# Substitutions in a minibinder against an AraC family regulator

The starting design is a 66-residue helical minibinder that rests mainly on helices near the C-terminal end of its target, an AraC family transcriptional regulator.

Target sequence: MDVLSDAVATMRTGRPHSSRRDKHAPWGMRFEASDGAGFHVVLRGSAWLIPAKGEPVALAPGDVAFLAHGRGHALASGPDVEPDVVRLGPDGRWPEPPSPEGQSAPDTVMLCGAYLLDRSRAHPLLTGLPEVVHLPARVGAHRSLRAAVELLGAELEGSRPGADTVVTSLLDTLLIYILRAWWQDERHGSGHPTGWAAALADPAVAAALRAIHGDPAHLWTVEELGARGGLSRAAFARRFAALVGEPPLAYLTWWRMTTAGRLLRTDDLPLRQVARRTGYTSEFAFAKAFKREYGVAPGQYRRRAS

Starting binder sequence: SDDEEYQEALSELKSKLKTLEDSQGANSPDAKELKRLIKKFEDAAAQGKSTDKAFDDAIDFVADVF

The two are predicted to dock like this:
Amino acid sequence: MDVLSDAVATMRTGRPHSSRRDKHAPWGMRFEASDGAGFHVVLRGSAWLIPAKGEPVALAPGDVAFLAHGRGHALASGPDVEPDVVRLGPDGRWPEPPSPEGQSAPDTVMLCGAYLLDRSRAHPLLTGLPEVVHLPARVGAHRSLRAAVELLGAELEGSRPGADTVVTSLLDTLLIYILRAWWQDERHGSGHPTGWAAALADPAVAAALRAIHGDPAHLWTVEELGARGGLSRAAFARRFAALVGEPPLAYLTWWRMTTAGRLLRTDDLPLRQVARRTGYTSEFAFAKAFKREYGVAPGQYRRRAS
Amino acid sequence: SDDEEYQEALSELKSKLKTLEDSQGANSPDAKELKRLIKKFEDAAAQGKSTDKAFDDAIDFVADVF
Repeated sequence: MDVLSDAVATMRTGRPHSSRRDKHAPWGMRFEASDGAGFHVVLRGSAWLIPAKGEPVALAPGDVAFLAHGRGHALASGPDVEPDVVRLGPDGRWPEPPSPEGQSAPDTVMLCGAYLLDRSRAHPLLTGLPEVVHLPARVGAHRSLRAAVELLGAELEGSRPGADTVVTSLLDTLLIYILRAWWQDERHGSGHPTGWAAALADPAVAAALRAIHGDPAHLWTVEELGARGGLSRAAFARRFAALVGEPPLAYLTWWRMTTAGRLLRTDDLPLRQVARRTGYTSEFAFAKAFKREYGVAPGQYRRRAS
Repeated sequence: SDDEEYQEALSELKSKLKTLEDSQGANSPDAKELKRLIKKFEDAAAQGKSTDKAFDDAIDFVADVF
């Protein structure tokens, strides 16, 4: 697939969950550390996001906040309010008490969502995110993200037929749209993009990533990857390493081994076929590379993972 | 073809065995174990069974030793 789609597909597990939260000041909610990621969208009113690391962030109507690293955080009506602990129920849903009849309109309305992630081989597109991904509401910005938030909010207000499927699909769509919006803002808004923002902004490096993720089994050479971006072998190798942080074939090997690990966990393929699907013509070269990367031989890895 | 793949796999395994025998001796524990795995691979083929599991076991062993 493309690099963003592949990064998410590698990490995303289980079933995502979302809930609407109506709050009357003063209020606070603490979200404990987890292996997953979460988002918050303010639909009405305001909130303060208090991260595990860094300064509190004020959230205005339409703002989206995404917490990629699962380090715990709090939301509150003010930066100094003591939060109550919020835990997922056994069904993977956030508990929400019913609103009393006749109570006044809430001070804050927000959507909260959670994703389950496998971080054992997390892609740099997610590990390189800040503690808080804050996407402020701006007129005309990230229209697809705004539309998806509106659709999610509407689905969570009712219990229409098919709502579970629509909510799940919207949550997976939202994850991609949040990441896309962040990396797009880092490409265009920053005068000095770093890490993967710079890699995605560079036409030659982006073309090489599309080639690798489009067909990781192809016997890529540095020359071929460079040619896709109009660069000589040497110029491409320098630029890719500077922006991605790894030489091109080292990144390809890392991605091939990540794909191999997934195939060994999810499929019953012979090692010969896993090797072929990950670009190895020699099963022994594949197994040696896999053991170097994972510390165990691929058949042993499969047995331990099952 | 399946026969070509079998003969190539067998040739590669025998080459690995020769390397172990030359460096460690024909009676070394590693040479004996690889001989055993090659025989399982040959026996599966002779019985008309899939050779995949026997080959996977041999690949894993070679990765552990080499």

Every structure and effect described here comes from computation, not measurement.

Binder helix 3 makes most of the contacts, with help from helix 1. The target's F284 is surrounded by the binder's E12, L13, K16, F55, I59 and V62. Around this cluster, the binder's E5, D60 and D64 pair with basic target residues, while its E12 sits close to the like charge of the target's E283. Each design is made from the best one so far, the incumbent, and compared with it.

## D56E+I59R

The binder's D56 lies against the target's P270 and L271 and hydrogen bonds to the L271 backbone, while I59 packs against L271, E283 and F284. The design is expected to be a much weaker binder, and it has no reliable pose. Arginine probably suits the largely nonpolar site of I59 poorly, though the longer acid at 56 could also spoil a closely spaced hydrogen bond.

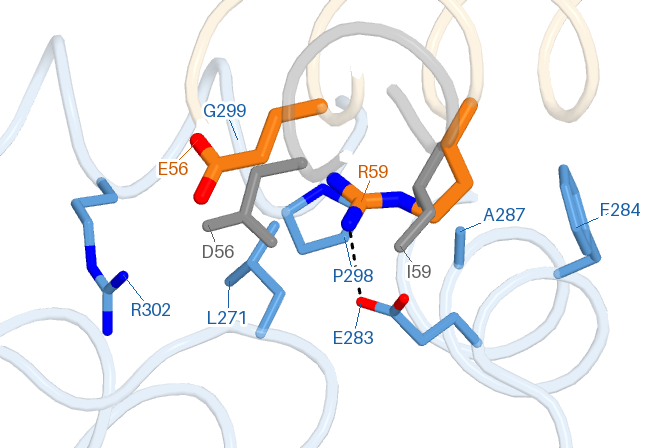
I59R and D56E near the target's L271, E283 and F284, with old side chains in gray, new ones in orange and target residues in blue. Only one of the repeated predictions is pictured each time, with dashes for its possible hydrogen bonds; a bond that most other predictions lack is treated as absent in the text.

## D60N+D64N

Both binder aspartates form salt bridges, D60 with the target's R303 and D64 with K291, and D60 also hydrogen bonds to the backbone of G299 and Q300. The pair of amides comes out far behind in the prediction. N60 holds on to G299 alone, and N64 only grazes K291, A297 and Q300. Since asparagine keeps roughly the shape of aspartate, lost charge is the likely cause, although the two positions' shares cannot be separated.

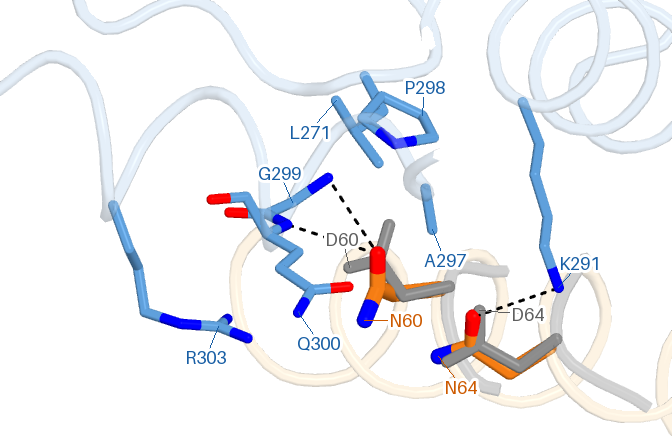
D60N and D64N beside the target's K291, G299, Q300 and R303.

## E5D+L13I

In binder helix 1, E5 pairs with the target's R272 and R276, and L13 leans on F284. Conservative as they look, these substitutions are predicted to give a far weaker binder. No dependable pose emerges, so contacts cannot explain why. One possibility is that isoleucine, branched close to the backbone, fits the helix and the F284 cluster less well than leucine.

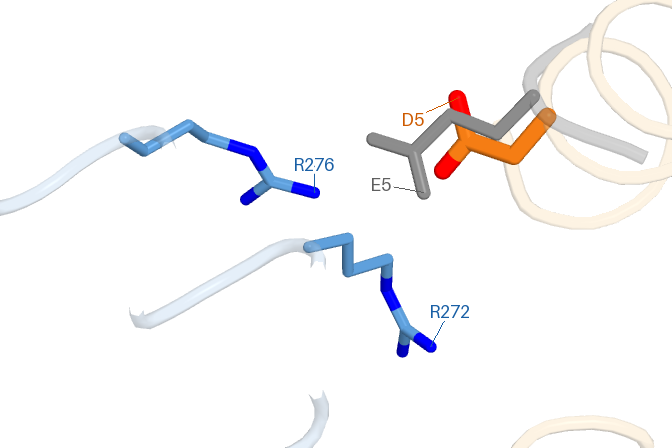
E5D with the target's R272 and R276.

## A9Y+E12Q

The binder's A9 has no steady contact with the target, while E12 touches F284 and sits near E283. In the prediction, this design falls behind the starting one. Y9 packs against E283 and hydrogen bonds to it, and Q12 keeps the F284 contact without the repulsion. Elsewhere, the binder's D52 gains a salt bridge to R272 as F55 loses touch with that arginine. The tyrosine may crowd its neighbors, but the contacts offer no clear explanation.

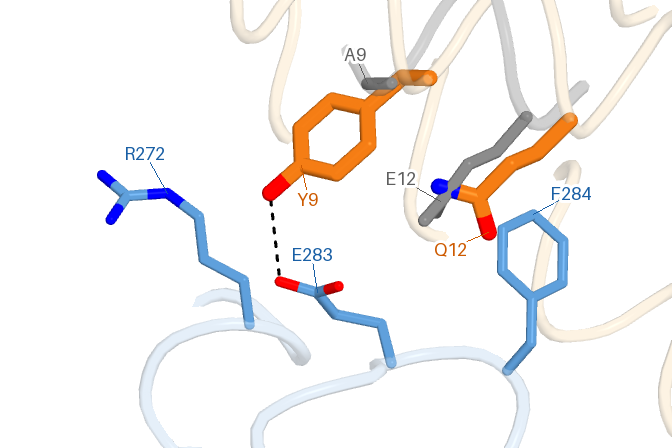
E12Q and A9Y near the target's R272, E283 and F284.

## L13V+D64A

These substitutions shorten the binder's L13, which touches the target's F284, and D64, which pairs with K291. A much weaker binder is expected, and its placement is uncertain. Valine may leave a gap beside the aromatic ring, and alanine cannot form a salt bridge. Each position has now featured in two large setbacks, though never alone.

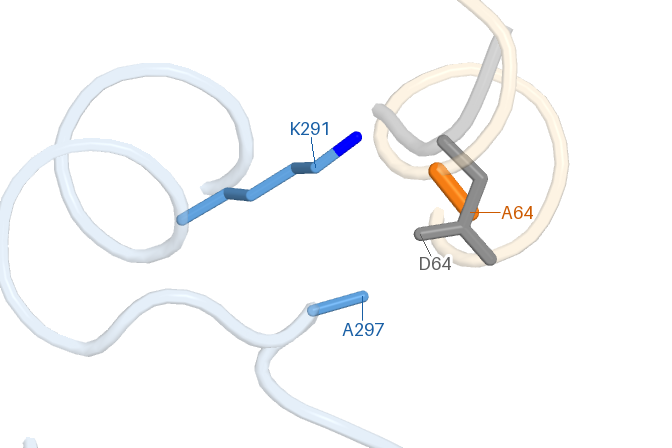
D64A with the target's K291 and A297.

## N27G+F66L

The binder's N27 sits in a loop and F66 at its C-terminus, and neither touches the target consistently. This design comes out ahead in the prediction and becomes the incumbent, so both substitutions carry forward. G27 still makes no steady contact, and L66 only brushes the target's K288, which hardly explains the gain. Glycine may ease a turn, or leucine may help the end of the chain settle.

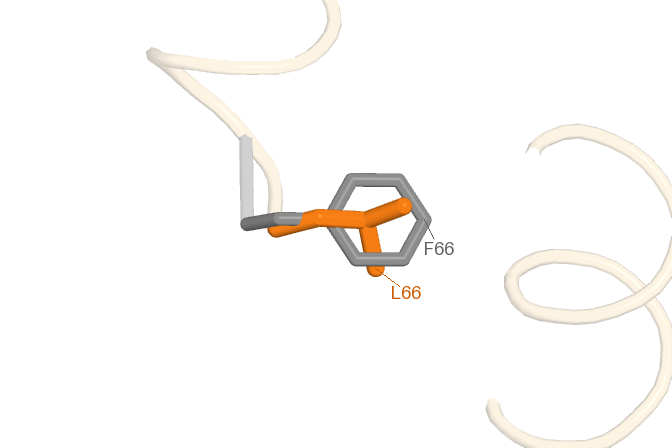
F66L, with no target residue close enough to be drawn.

## E12I+D57E

The binder's E12 lies on the target's F284 next to E283, and D57 makes only a glancing contact with R303. The prediction puts this design far behind the incumbent. I12 still packs against F284, E57 has no steady partner, and the binder's L66 gains a backbone hydrogen bond to K288. So large a drop is not evident from these contacts; isoleucine may sit awkwardly in helix 1, or position 57 may matter indirectly.

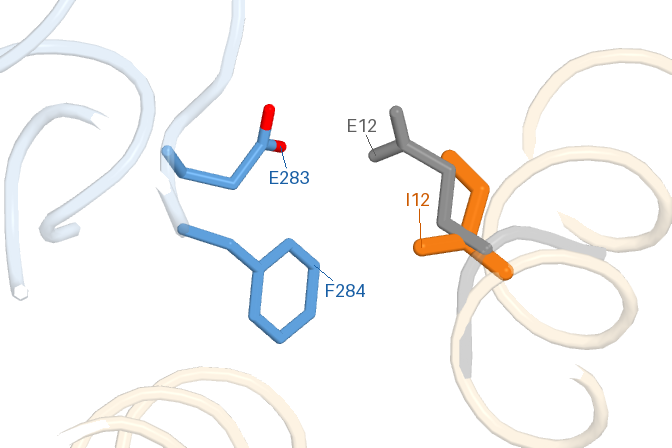
E12I beside the target's E283 and F284.

## E12W+L13F

Here two binder residues that touch the target's F284, E12 and L13, both become aromatic. The result is expected to be a far weaker binder, with no well-defined pose. Two large rings may overfill the space around F284. With smaller, equal-sized and larger replacements all appearing in poor designs, position 13 may depend on the particular shape of leucine.

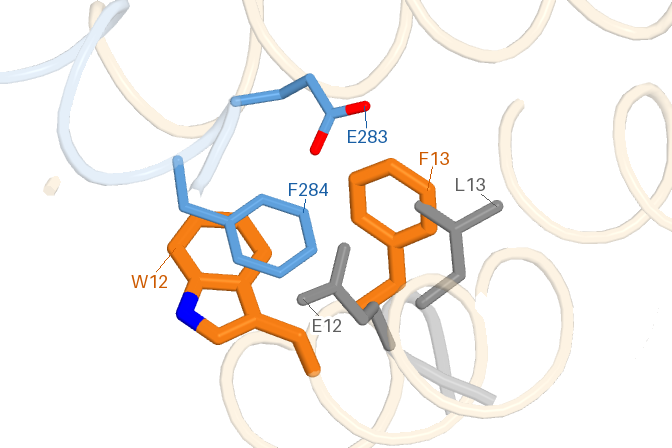
E12W and L13F against the target's E283 and F284.

## I59K+L66E

The binder's I59 sits among the target's L271, E283 and F284, while L66 lightly touches K288. Charging both leaves the design far behind in the prediction, and it cannot be placed with confidence. Although lysine could in principle pair with E283, the result echoes the design containing I59R and suggests that this central position needs a nonpolar side chain. L66E may contribute too.

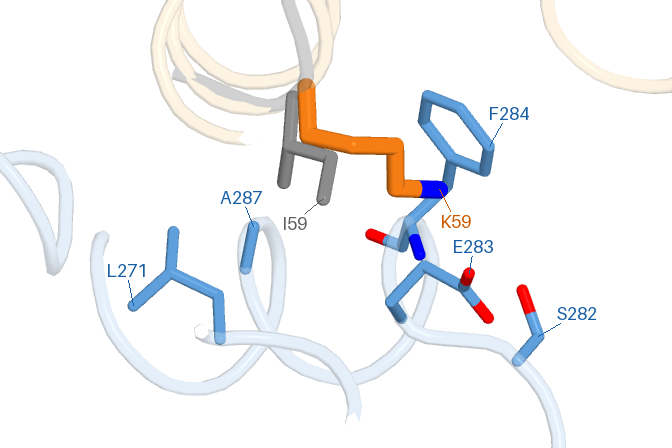
I59K laid onto the incumbent's pose, among the target's L271, E283, F284 and A287.

## E5I+E12G

In the incumbent, E5 forms a salt bridge with the target's R272, and E12 still lies by E283 and F284. Replacing both acids leaves predicted binding about level, and the incumbent stays. I5 just reaches R272, and G12 scarcely meets F284. Either these contacts are worth little, or relief from the repulsion with E283 offsets their loss.

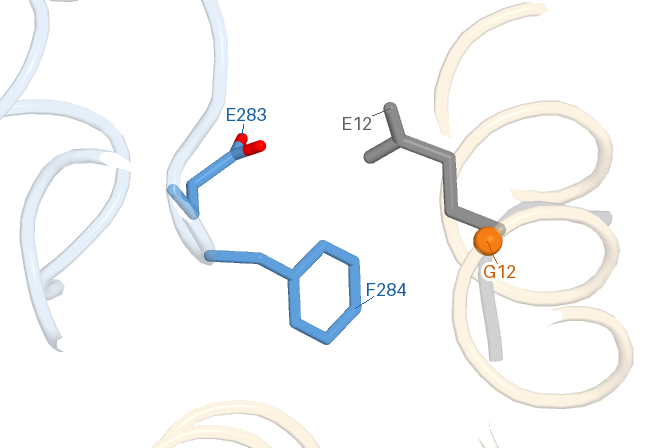
E12G near the target's E283 and F284.

## E5W+A63Y

The binder's E5 pairs with the target's R272, and the small A63 rests on A287. With large aromatics at both positions, the design is expected to be a weaker binder. W5 packs against R272 and E283 and hydrogen bonds to the latter. Y63 spreads across F284, A287 and K288, with hydrogen bonds to the F284 backbone and to K291.

The binder's D2 also picks up R272 and I59 reaches A287, but K16 leaves F284 and I59 leaves L271. The added bulk seems to shift the binder, trading established packing for less useful contacts.

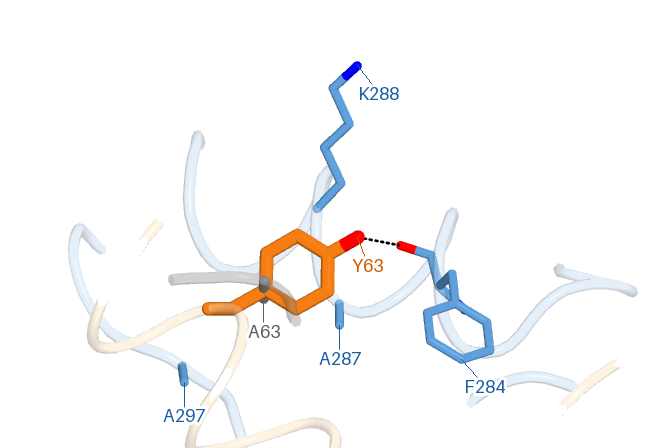
A63Y with the target's F284, A287 and K288.

## K16E+D57R

Two binder charges are reversed: K16, which packs against the target's F284, and D57, at the fringe of R303. This design trails the incumbent by a wide margin in the prediction and lacks a trustworthy pose. Arginine at 57 could be repelled by R303, but the design containing D57E also fared badly, so charge may not be the whole story. The part played by K16E is unresolved.

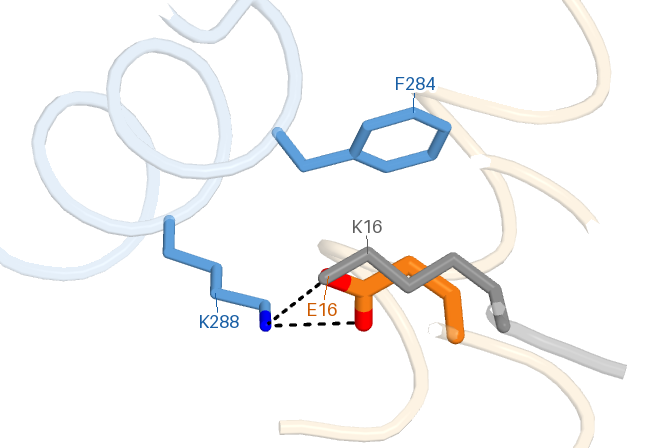
K16E near the target's F284 and K288.

## K16E+F55R

The binder's K16 touches the target's F284, and F55 lies against both E283 and F284. Predicted binding is essentially unchanged, and neither substitution is kept. E16 forms a salt bridge with K288 and R55 forms one with E283, though R55 also approaches the positive R272. Meanwhile the binder's I59 loses L271 and V62 loses F284, so new ion pairs may be compensating for lost packing. K16E is tolerable in this company, which casts more suspicion on D57R in the previous design.

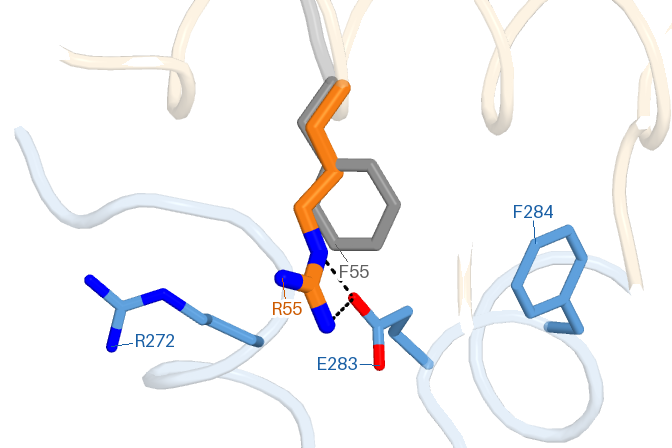
F55R among the target's R272, E283 and F284.

## E5P+F55L

These substitutions remove the binder's E5, partner of the target's R272, and the F55 ring that covers E283 and F284. The design comes out roughly even in the prediction, leaving the incumbent in place. P5 has no steady contact, L55 only skims R272, E283 and F284, and K16 slips off F284. The binder's E12 is no longer close to E283, which may offset these losses. Neither the E5 salt bridge nor a ring at 55 appears essential.

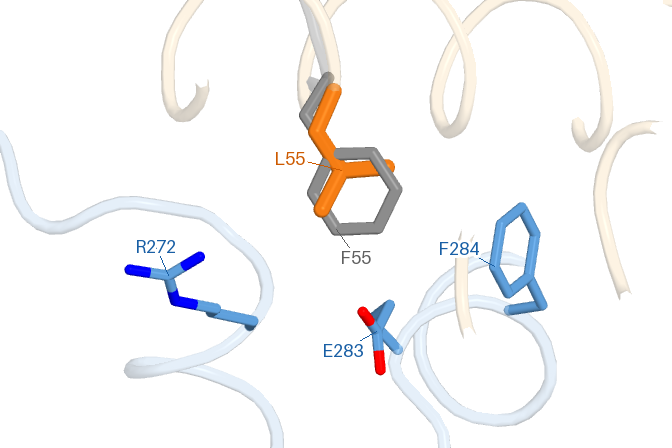
F55L with the target's R272, E283 and F284.

## E12I+D56F

The binder's E12 borders the target's E283 and F284, and D56 tucks against P270 while hydrogen bonding to the L271 backbone. The expectation is a much weaker binder, for which no convincing pose is found. Phenylalanine is bulky and cannot accept that hydrogen bond, so the result fits a need for a short polar residue at 56. However, E12I was also part of an earlier large setback and could be responsible.

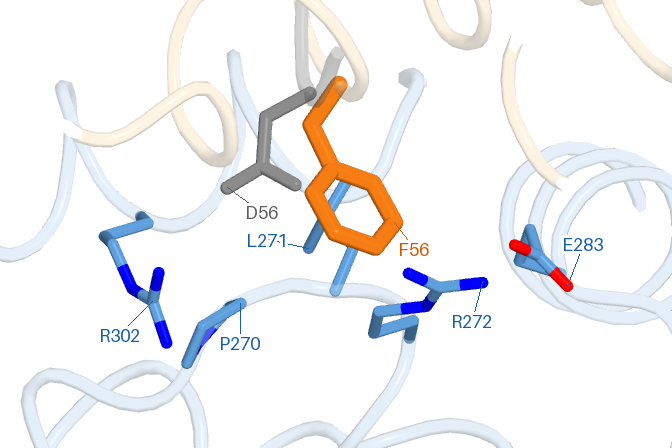
D56F laid onto the incumbent's pose, beside the target's P270, L271 and R272.

## D52W+V62F

Toward opposite ends of binder helix 3, D52 touches the target's P270 and V62 touches F284. Enlarging both puts the design far behind in the prediction. W52 packs against D268 as well as P270, and F62 stays on F284, so lost contacts do not account for the drop. The rings may strain the fit, or the acid at 52 may be valuable near the target's R272.

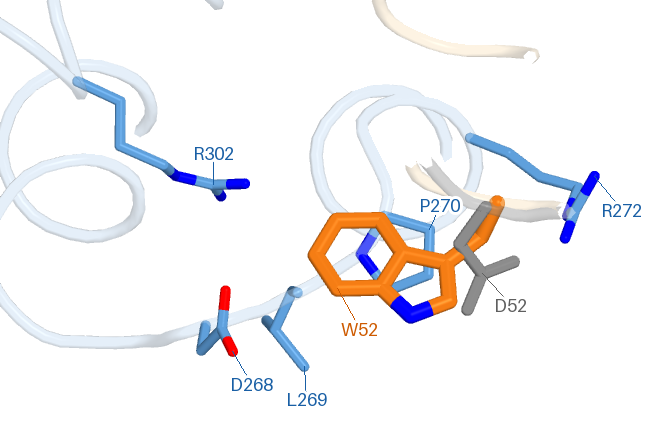
D52W near the target's D268, P270 and R272.

## E12K+F55Y

The binder's E12 and F55 both adjoin the target's E283 and F284, with E12 setting one acid beside another. This design is expected to be a stronger binder, and it replaces the incumbent. K12 forms a salt bridge with E283 while still packing against F284. Y55 keeps the ring contacts, reaches R272 and adds a hydrogen bond to E283, although the binder's E5 loses its salt bridge to R272. The likely benefit is that E283 gains two complementary partners without sacrificing packing on F284, but neither substitution can be credited alone.

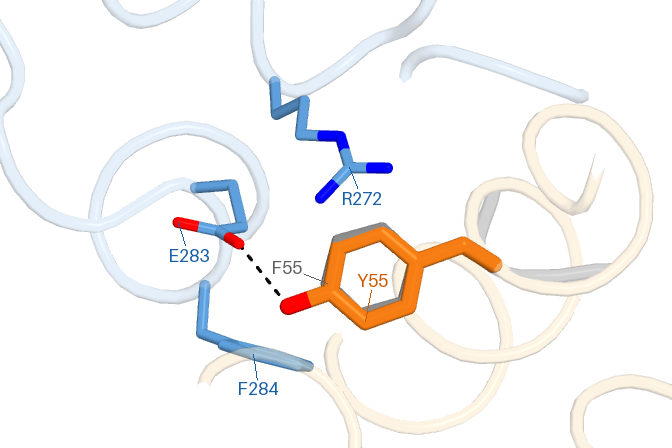
F55Y beside the target's R272, E283 and F284.

## The final design and what the target wants

The best design carries E12K+N27G+F55Y+F66L. It comes out far ahead of the start in the prediction, with a confidently modelled interface.

Final binder sequence: SDDEEYQEALSKLKSKLKTLEDSQGAGSPDAKELKRLIKKFEDAAAQGKSTDKAYDDAIDFVADVL

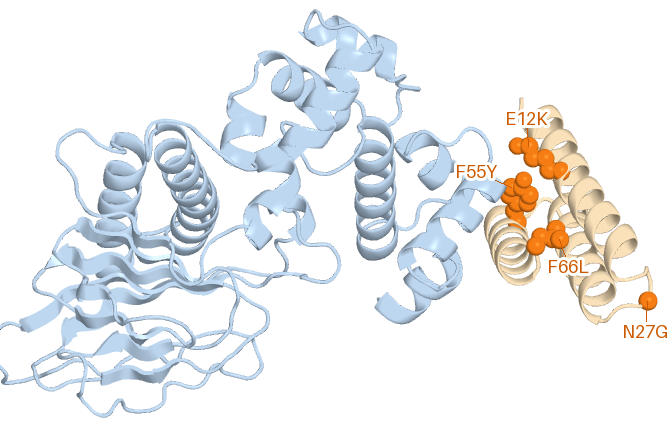
The final complex, with the target in pale blue, the binder in pale orange and side chains that differ from the start as orange spheres.

The predictions favor a close-fitting, largely nonpolar cluster around the target's F284, built from the binder's L13, I59 and V62, the ring of Y55 and the aliphatic stems of K12 and K16. A small A63 sits against the target's A287. Next door, the target's E283 appears best served by a positive side chain at 12 together with a hydrogen-bonding aromatic at 55.

They also favor keeping the aspartates along binder helix 3: D52 for the target's R272, D56 for the L271 backbone, D60 for R303 and the G299 and Q300 backbone, and D64 for K291. Glycine at 27 and leucine at 66 help as a pair, for unclear reasons, while positions 5, 16 and 55 tolerate some variation.

Since the substitutions all came in pairs, the cautions are inferences. The predictions argue against putting a positive charge at 59, replacing L13, D56 or D57, neutralizing D60 and D64, and placing isoleucine at 12. They also discourage large aromatics where smaller side chains already fit, even when those rings add contacts.